# Reading a nanobody interface on a nucleotidyl transferase domain, one swap at a time

The surface in question is a helix face with a strand end and loops beside it. On the helices, A67, R70, A71, L74 and S75 offer small or greasy patches broken up by a positive charge. Next to them lie H81, Y99, M101 and R104. The target is a polymerase nucleotidyl transferase domain-containing protein from Micromonospora sp. TSRI0369, possibly just one domain of it. The binder is a nanobody.

Every structure and every binding outcome below is calculated; nothing here was measured at the bench.

Target sequence: MTISGMKRQRAALLVEQFLERLDQLQDEWPLRLVTEVCVFGSFARGAPEPADVDLDIEFDGTDWQFASERAQALSAGRDPHGDLRRPLVGRTRGCQLVYNMRARADFDLTLL

Starting nanobody: EVQLVESGGGLVQAGGSLRLSCVASGIRIKGFPMAWYRQPPGNERDWVATIHSGKTDYADSVKGRFTVSRDNAKNTLYLQMNSLEPEDTATYYCWDPDLQIWGQGTLVTVSS

The two are predicted to dock like this:
Amino acid sequence: MTISGMKRQRAALLVEQFLERLDQLQDEWPLRLVTEVCVFGSFARGAPEPADVDLDIEFDGTDWQFASERAQALSAGRDPHGDLRRPLVGRTRGCQLVYNMRARADFDLTLL
Amino acid sequence: EVQLVESGGGLVQAGGSLRLSCVASGIRIKGFPMAWYRQPPGNERDWVATIHSGKTDYADSVKGRFTVSRDNAKNTLYLQMNSLEPEDTATYYCWDPDLQIWGQGTLVTVSS
Repeated sequence: MTISGMKRQRAALLVEQFLERLDQLQDEWPLRLVTEVCVFGSFARGAPEPADVDLDIEFDGTDWQFASERAQALSAGRDPHGDLRRPLVGRTRGCQLVYNMRARADFDLTLL
Repeated sequence: EVQLVESGGGLVQAGGSLRLSCVASGIRIKGFPMAWYRQPPGNERDWVATIHSGKTDYADSVKGRFTVSRDNAKNTLYLQMNSLEPEDTATYYCWDPDLQIWGQGTLVTVSS
């Protein structure tokens, strides 16, 4: 069996960098819409070498401007959450993001 | 298990109508953005319609002919397609942009 994940110390650094960027930008559009961030998956369960860091970004989905921007991105074949993702993870590999999963998921998420 | 399953595709003559269904299981669709895409044979997947926050939006090529709606009690997204043209021939997919999940698709063939 070949271990293909990242070391847990690297995964923890990715989470720290994510949270630092969020703290620096959370008063600015559109990151000010973010209300919570959760982790899940193997990192959240304590794996020593998780394959990636799974993050759930909770944001105010009722905001009309961002809903319109997300719809426009979808029509252009672009990532509808790119304005949330790019400032937080940029081109860093190892993070897998989903959005507004907490109310919909039937499994545990860990609030950060 | 979270999944989206499309149905209702088939062979129809130009000028005809079809209604596609996308049944969601394992997650609630009420109040969240949902979209329809289509992939014509040999081509890339194109945006068709979006429903979010009580509003709908459509690609120019289908505006006035297609209507997206949902039935929250059945956890089902619909695409009503009227005045079908041969250029509407494609595999139609529903998409949950927040969870980044696609259905398996349903084939629509419009004959002249």

Numbering runs straight along each chain, not by an antibody scheme. In the starting model, CDR3 does much of the work: D96 pairs with target R104, D98 pairs with target R70 and also bonds to H81, P97 rests on L74, and L99 sits on M101 and R104. From CDR1, I27 and F32 touch R104. From CDR2, T50 meets L74 and H52 meets A67 and A71. Each candidate below is compared with the template, meaning the best design so far.

## 1. P97R

The first candidate swaps CDR3 proline 97 for arginine. Predicted binding is reduced, so the template stays. P97 rests on target L74, a purely greasy contact. For R97 the model finds no placement it can trust, so its new contacts are unknown. A likely reason for the drop is that a long, charged side chain is a poor partner for leucine.

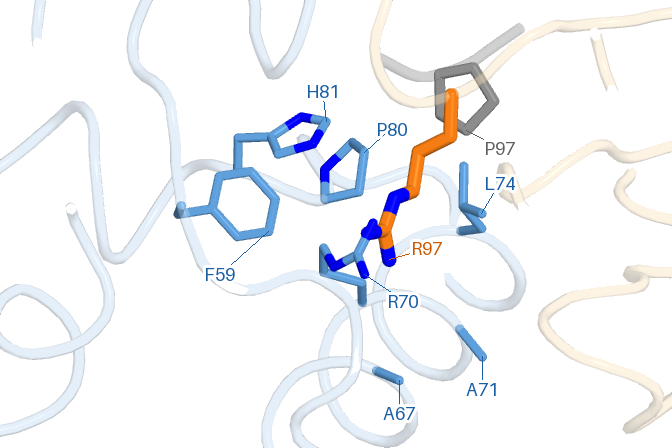
Close-up of P97R laid onto the earlier design's pose, with the old side chain gray, the new one orange and target residues including R70, A71 and L74 blue. Each close-up shows one of several predicted models, with close polar atoms joined by dashes; the description keeps to bonds found in a majority of the models.

## 2. I27K/S53K/L99I

This candidate puts lysines at 27 (CDR1) and 53 (CDR2) and trades leucine for isoleucine at 99 (CDR3). Predicted binding is reduced, and the template is kept. I27 packs against target R104, L99 covers M101 and R104, and S53 has no steady contact. The variant's own pose is too uncertain to read. K27 would bring positive charge towards an arginine, which probably hurts, but the three swaps can't be separated.

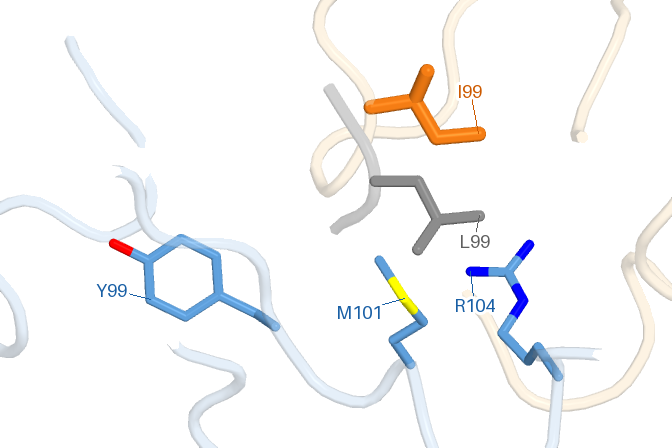
Close-up of L99I laid onto the earlier design's pose, near target Y99, M101 and R104.

## 3. D98N

Here a single CDR3 aspartate becomes asparagine, nearly the same shape without the charge. Predicted binding is reduced; the template doesn't change. D98 is the busiest residue in the loop: a salt bridge to target R70, a hydrogen bond to H81, and packing plus a backbone-to-backbone bond at Y99. The model gives no dependable view of N98, but the lost negative charge is the plausible culprit, since asparagine can't form a salt bridge with R70.

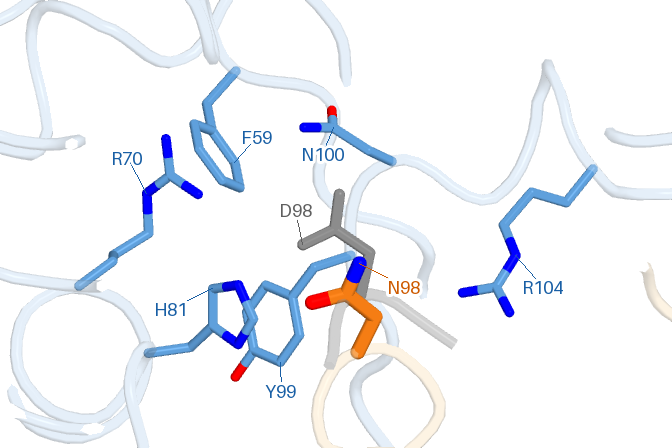
Close-up of D98N, with target R70, H81, Y99 and R104 among the residues drawn.

## 4. I27D/P97Y/D98F

Now I27 turns acidic while P97 and D98 both become aromatic. Predicted binding is reduced again, and the template carries on. The swaps replace a greasy contact with R104, the proline on L74 and the whole D98 network. No reliable arrangement emerges for the new side chains. Phenylalanine at 98 can't replace the charge facing R70, which may outweigh anything D27 offers R104, though the blame can't be divided.

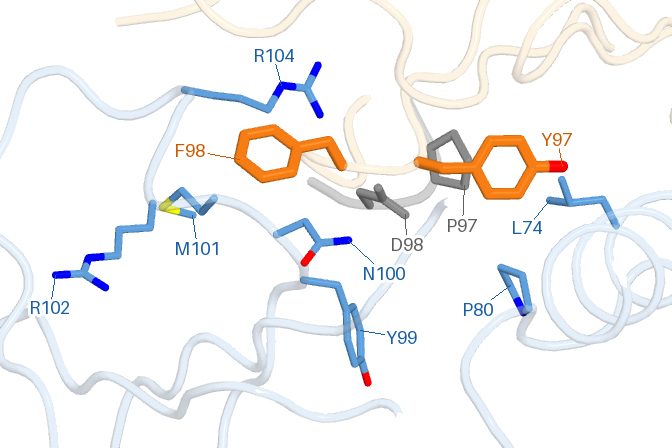
Close-up of D98F and P97Y laid onto the earlier design's pose, near target L74, Y99, M101 and R104.

## 5. D96E/P97L/D98S

Three neighbours in CDR3 change together: a longer acid at 96, leucine at 97, serine at 98. Predicted binding is reduced, leaving the template in place. E96 keeps the charge that D96 uses on target R104, and L97 stays greasy opposite L74, so on paper those two are mild. S98 is not, because it gives up the charge facing R70. That makes it a reasonable suspect, but the pose is unclear and no single swap is isolated.

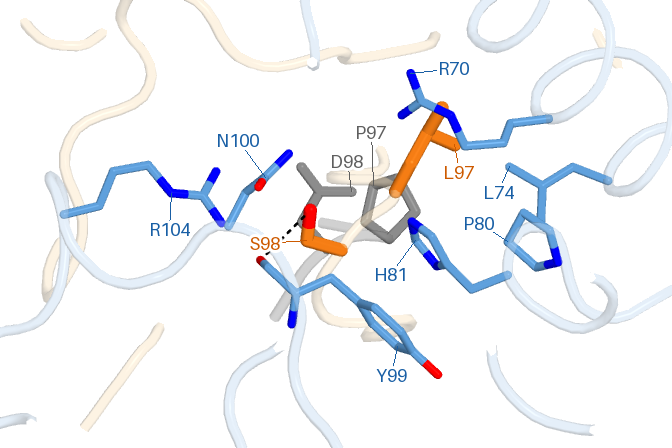
Close-up of D98S and P97L, with target R70, L74, H81 and Y99 among the residues drawn.

## 6. P97K

Position 97 comes round again, this time as lysine alone. Predicted binding is reduced, and the template survives. As with R97, a compact greasy residue over target L74 gives way to a long charged one, and the model can't say confidently where it goes. The same inference fits: L74 has nothing to offer a positive charge.

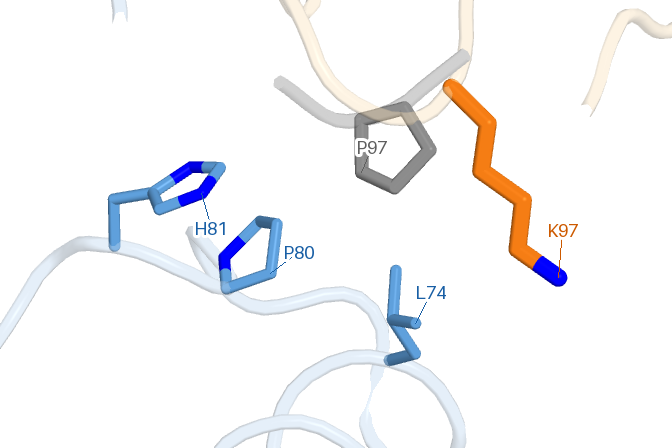
Close-up of P97K, near target L74, P80 and H81.

## 7. P33F

This candidate swaps CDR1 proline 33 for phenylalanine. Predicted binding is greatly improved, and P33F becomes the template. P33 makes only marginal contact with target R70. F33 reaches A67, R70, A71 and L74, so a large aromatic side chain now covers the greasy helix face, probably the main source of the gain. The surroundings shift too: D98 trades its salt bridge with R70 for one with R104, I27 gains A105, and L99 no longer packs on R104.

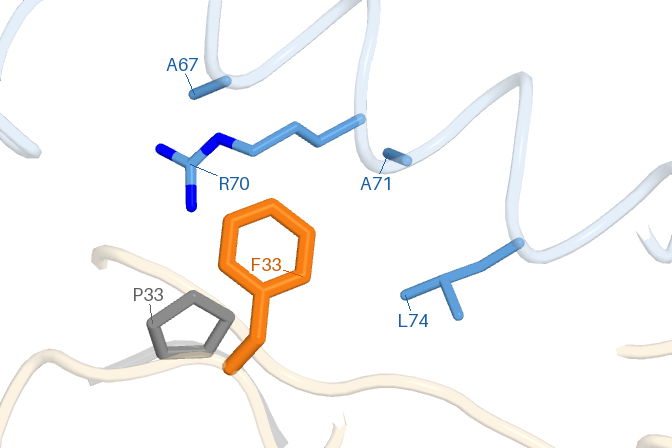
Close-up of P33F against target A67, R70, A71 and L74.

## 8. R28N

In CDR1, arginine 28 becomes asparagine. Predicted binding is reduced, so P33F remains the template. R28's side chain bonds to the backbone of target A103 and packs along R104, while its own backbone also bonds to R104. N28 keeps only the backbone bonds. Its shorter side chain probably can't cover the same ground, and small gains elsewhere, W47 on L74 and H52 on A67, don't make up for it.

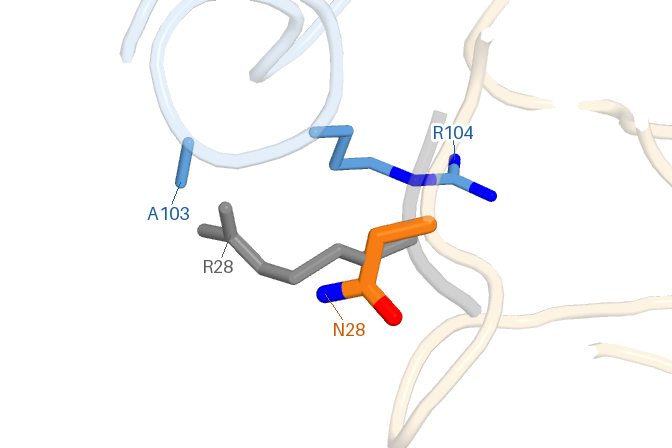
Close-up of R28N beside target A103 and R104.

## 9. D96Y

The acid at 96 in CDR3 is replaced by tyrosine. Predicted binding is greatly reduced, and the template is untouched. D96 forms a salt bridge with target R104. Tyrosine is neutral at ordinary pH, so that pairing is gone, which is the simplest explanation. Where Y96 ends up is not something the model can settle.

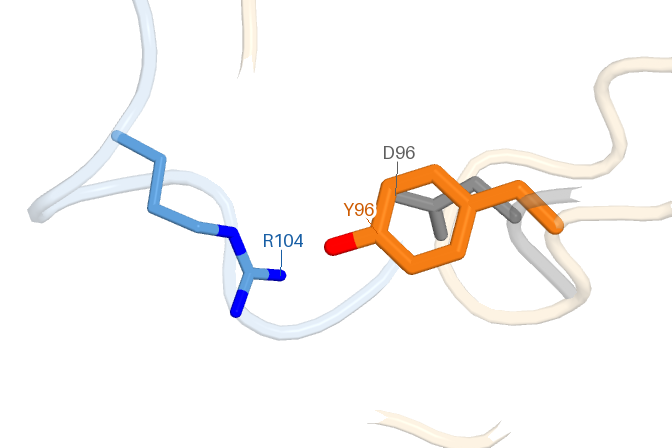
Close-up of D96Y, with target R104 drawn.

## 10. H52V/K55Y/D57F

Three CDR2 residues turn greasier at once. Predicted binding is improved, and all three swaps go into the template. V52 packs on target A67 where H52 sat on A71. Y55 now rests properly on W64, which K55 only grazed, and F57 covers S68 and A71, where D57 made slight contact. F33 adjusts, gaining P80 and H81 but losing A67, and I27 lets go of R104 and A105. More nonpolar cover on the helix is the likely benefit, though the share of each swap is unknown.

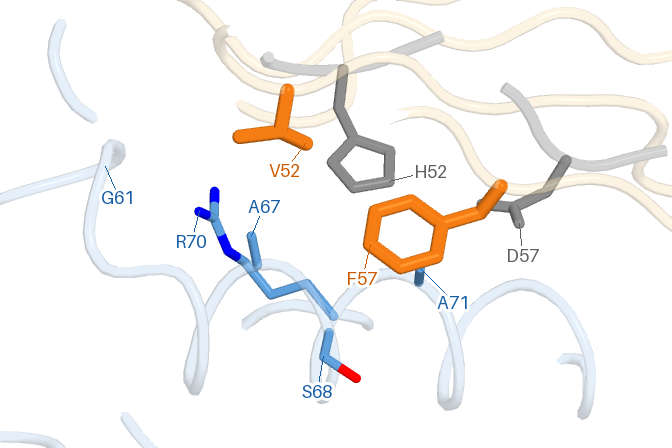
Close-up of H52V and D57F against target A67, S68, R70 and A71.

## 11. R28D/I29Q/F33V

This one alters three CDR1 positions. Predicted binding is greatly reduced; the template holds. D28 keeps the listed contacts with target R104, and Q29 grazes R104 just as I29 does. The visible loss is at 33: F33 packs on R70, L74, P80 and H81, while V33 only skims R70 and L74. Valine is probably too small to fill that space, although the trio was tested only as a set.

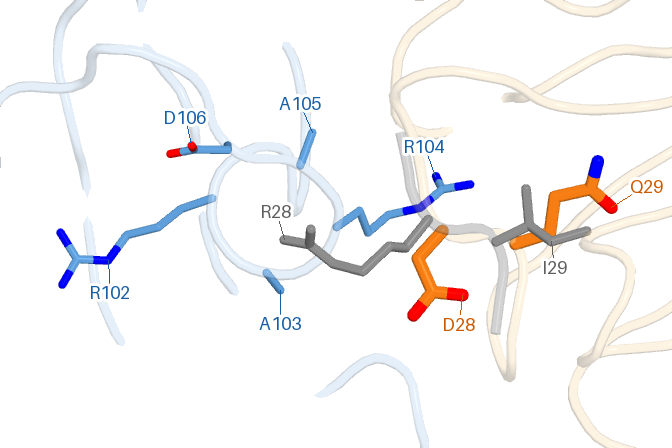
Close-up of R28D and I29Q near target A103, R104 and A105.

## 12. F33P/Y55N

Proline returns at 33, and tyrosine 55 becomes asparagine. Predicted binding is greatly reduced, with no change to the template. P33 has slight contact with target R70 and none of F33's reach to L74, P80 and H81. N55 barely meets W64, which Y55 packs against. Both swaps remove aromatic surface, a sensible joint explanation. D98 also loses its salt bridge with R104.

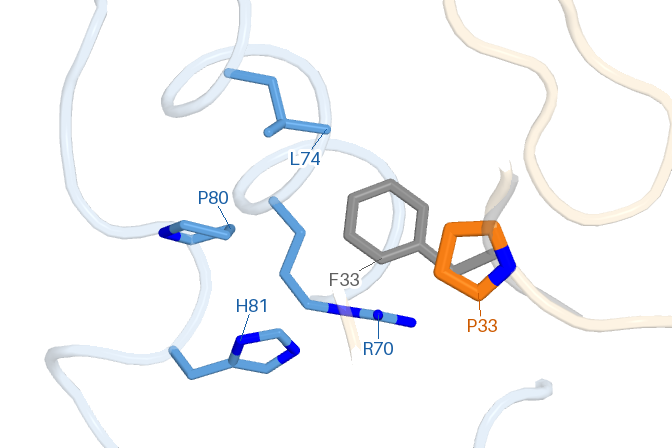
Close-up of F33P near target R70, L74, P80 and H81.

## 13. I29E/F32E/D98K

Two glutamates enter CDR1 and a lysine replaces D98. Predicted binding is greatly reduced, and the template stays put. E29 does gain packing on target R104, but E32 loses everything F32 holds on N100, A103 and R104. K98 gives up the bond to H81 and sits close to R104, positive beside positive. That repulsion likely contributes, alongside the loss of F32, and the two can't be ranked.

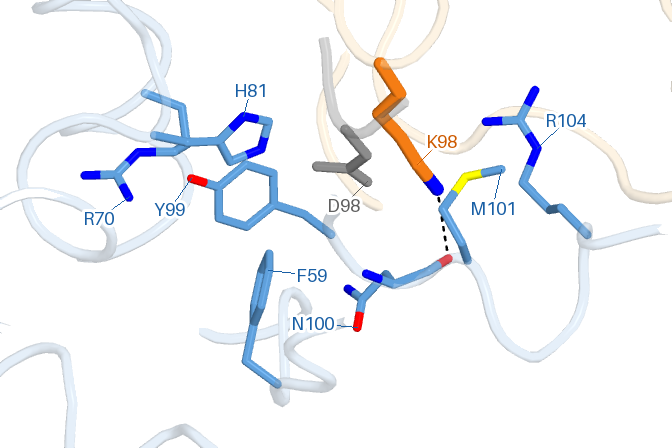
Close-up of D98K, with target H81, Y99, N100 and R104 among the residues drawn.

## 14. K30G/Q100N

A CDR1 lysine becomes glycine, and glutamine 100 in CDR3 shortens to asparagine. Predicted binding is improved, and both swaps join the template. The contacts don't explain it. Residue 30 touches nothing steadily before or after, N100 loses Q100's bond to the backbone of target L97, and D98 loses its salt bridge with R104. The only listed gain is I27 packing on F107.

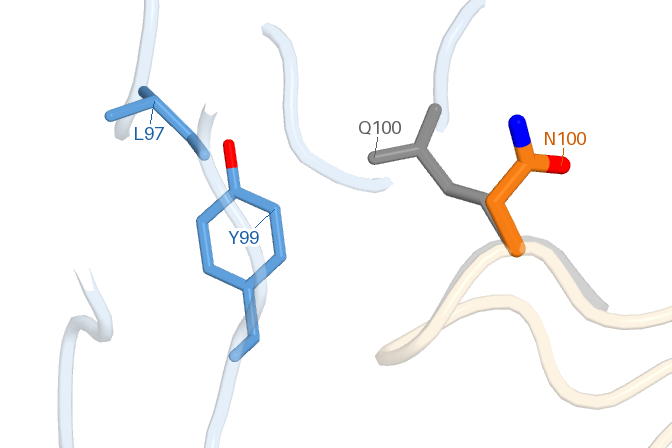
Close-up of Q100N near target L97 and Y99.

## 15. F57H

CDR2 phenylalanine 57 becomes histidine. Predicted binding is reduced, so F57 stays in the template. F57 packs on target A67, S68 and A71; H57 keeps only A71. A smaller, more polar ring probably covers this patch less well. D98 regains its salt bridge with R104, yet that doesn't rescue the candidate.

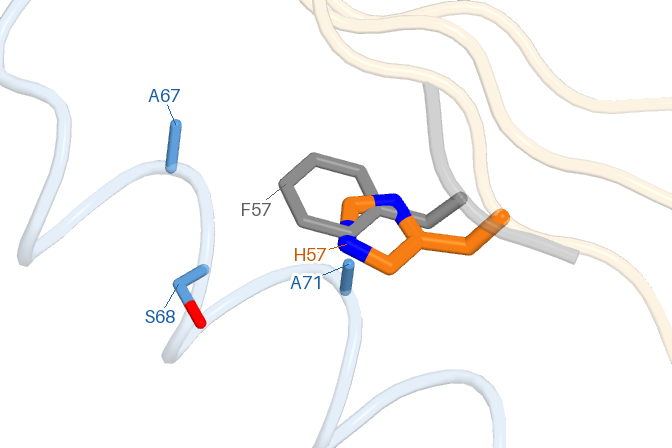
Close-up of F57H against target A67, S68 and A71.

## 16. R28V/D96A/D98Y

This candidate removes three charges, one in CDR1 and two in CDR3. Predicted binding is greatly reduced, and the template continues. V28 keeps the backbone bonds to target R104 but not the side-chain contacts. A96 touches nothing steadily, so D96's salt bridge with R104 disappears. Y98 packs widely, on F59, H81, Y99 and N100, but drops the bond to H81. The lost acid at 96 is a likely factor, not an isolated one.

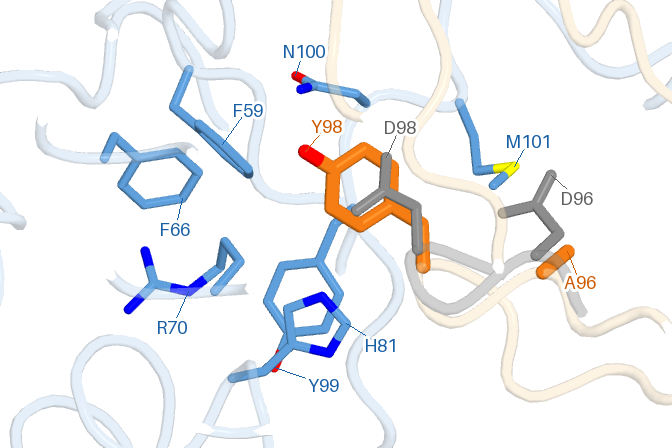
Close-up of D98Y and D96A, with target F59, H81, Y99 and N100 among the residues drawn.

## 17. R28Y

Last, arginine 28 becomes tyrosine. Predicted binding is improved, and R28Y enters the template. The side-chain bond to the backbone of target A103 goes, while the backbone bonds to R104 and the packing on it remain. L99 also packs on R104 again. An aromatic ring can lie well against an arginine side chain, without bringing a second positive charge, which may be why tyrosine does better here.

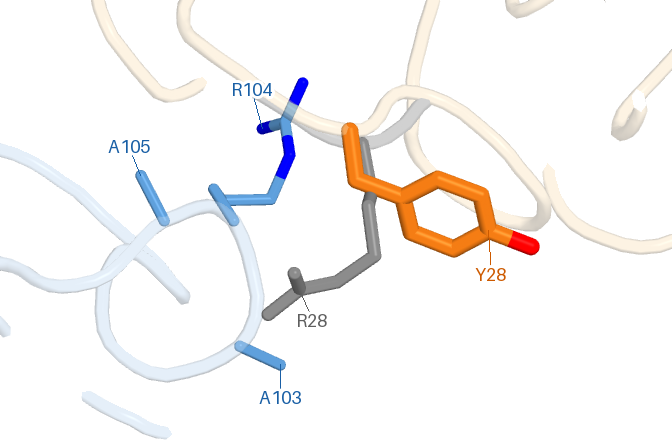
Close-up of R28Y beside target A103, R104 and A105.

## The design that comes out on top

The overall best is the template after R28Y. It carries R28Y, K30G, P33F, H52V, K55Y, D57F and Q100N, and its predicted binding is greatly improved over the start.

Final nanobody: EVQLVESGGGLVQAGGSLRLSCVASGIYIGGFFMAWYRQPPGNERDWVATIVSGYTFYADSVKGRFTVSRDNAKNTLYLQMNSLEPEDTATYYCWDPDLNIWGQGTLVTVSS

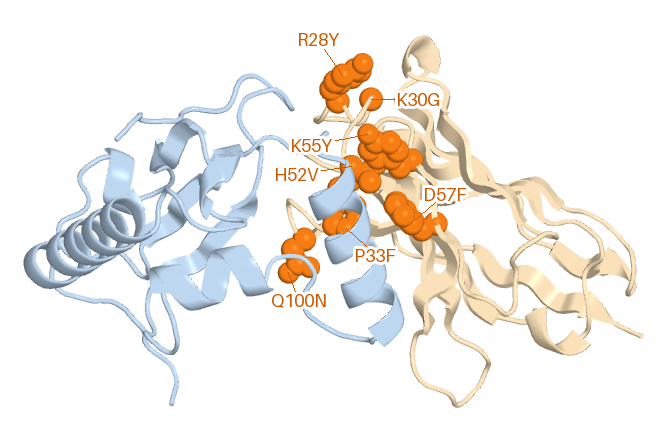
The whole final complex, target pale blue and binder pale orange, with the side chains that differ from the start as orange spheres.

## What this target wants from a binder

The predictions favor a large aromatic at 33, set against R70, L74, P80 and H81. Phenylalanine alone brings a large gain, and both candidates that shrink it do badly, though each carries other swaps. They also favor a greasy CDR2 on the helix: F57 over A67, S68 and A71 is backed by its own test against histidine, while V52 and Y55 come with less certainty because they arrived as part of a group.

R104 calls for a mixed welcome. An acid at 96 pairs with it, and tyrosine there is predicted to be very costly. At 28, tyrosine is favored over arginine, and asparagine is worse than arginine. Keeping F32 and I27 greasy looks sensible, but they were changed only in company.

At 98, keep aspartate. Every replacement tried lowers predicted binding, and asparagine does so on its own. Its salt-bridge partner moves between models, and the improved design lists none, so its bond to H81 and its contacts with Y99 may matter as much as the charge. At 97, keep proline: arginine and lysine each fail alone, and tyrosine and leucine fail in combinations.

What to avoid, then, is positive charge over L74 or close to R104, and small or polar side chains where the helix face needs cover. The benefit of K30G/Q100N is best treated as an unexplained prediction rather than a rule.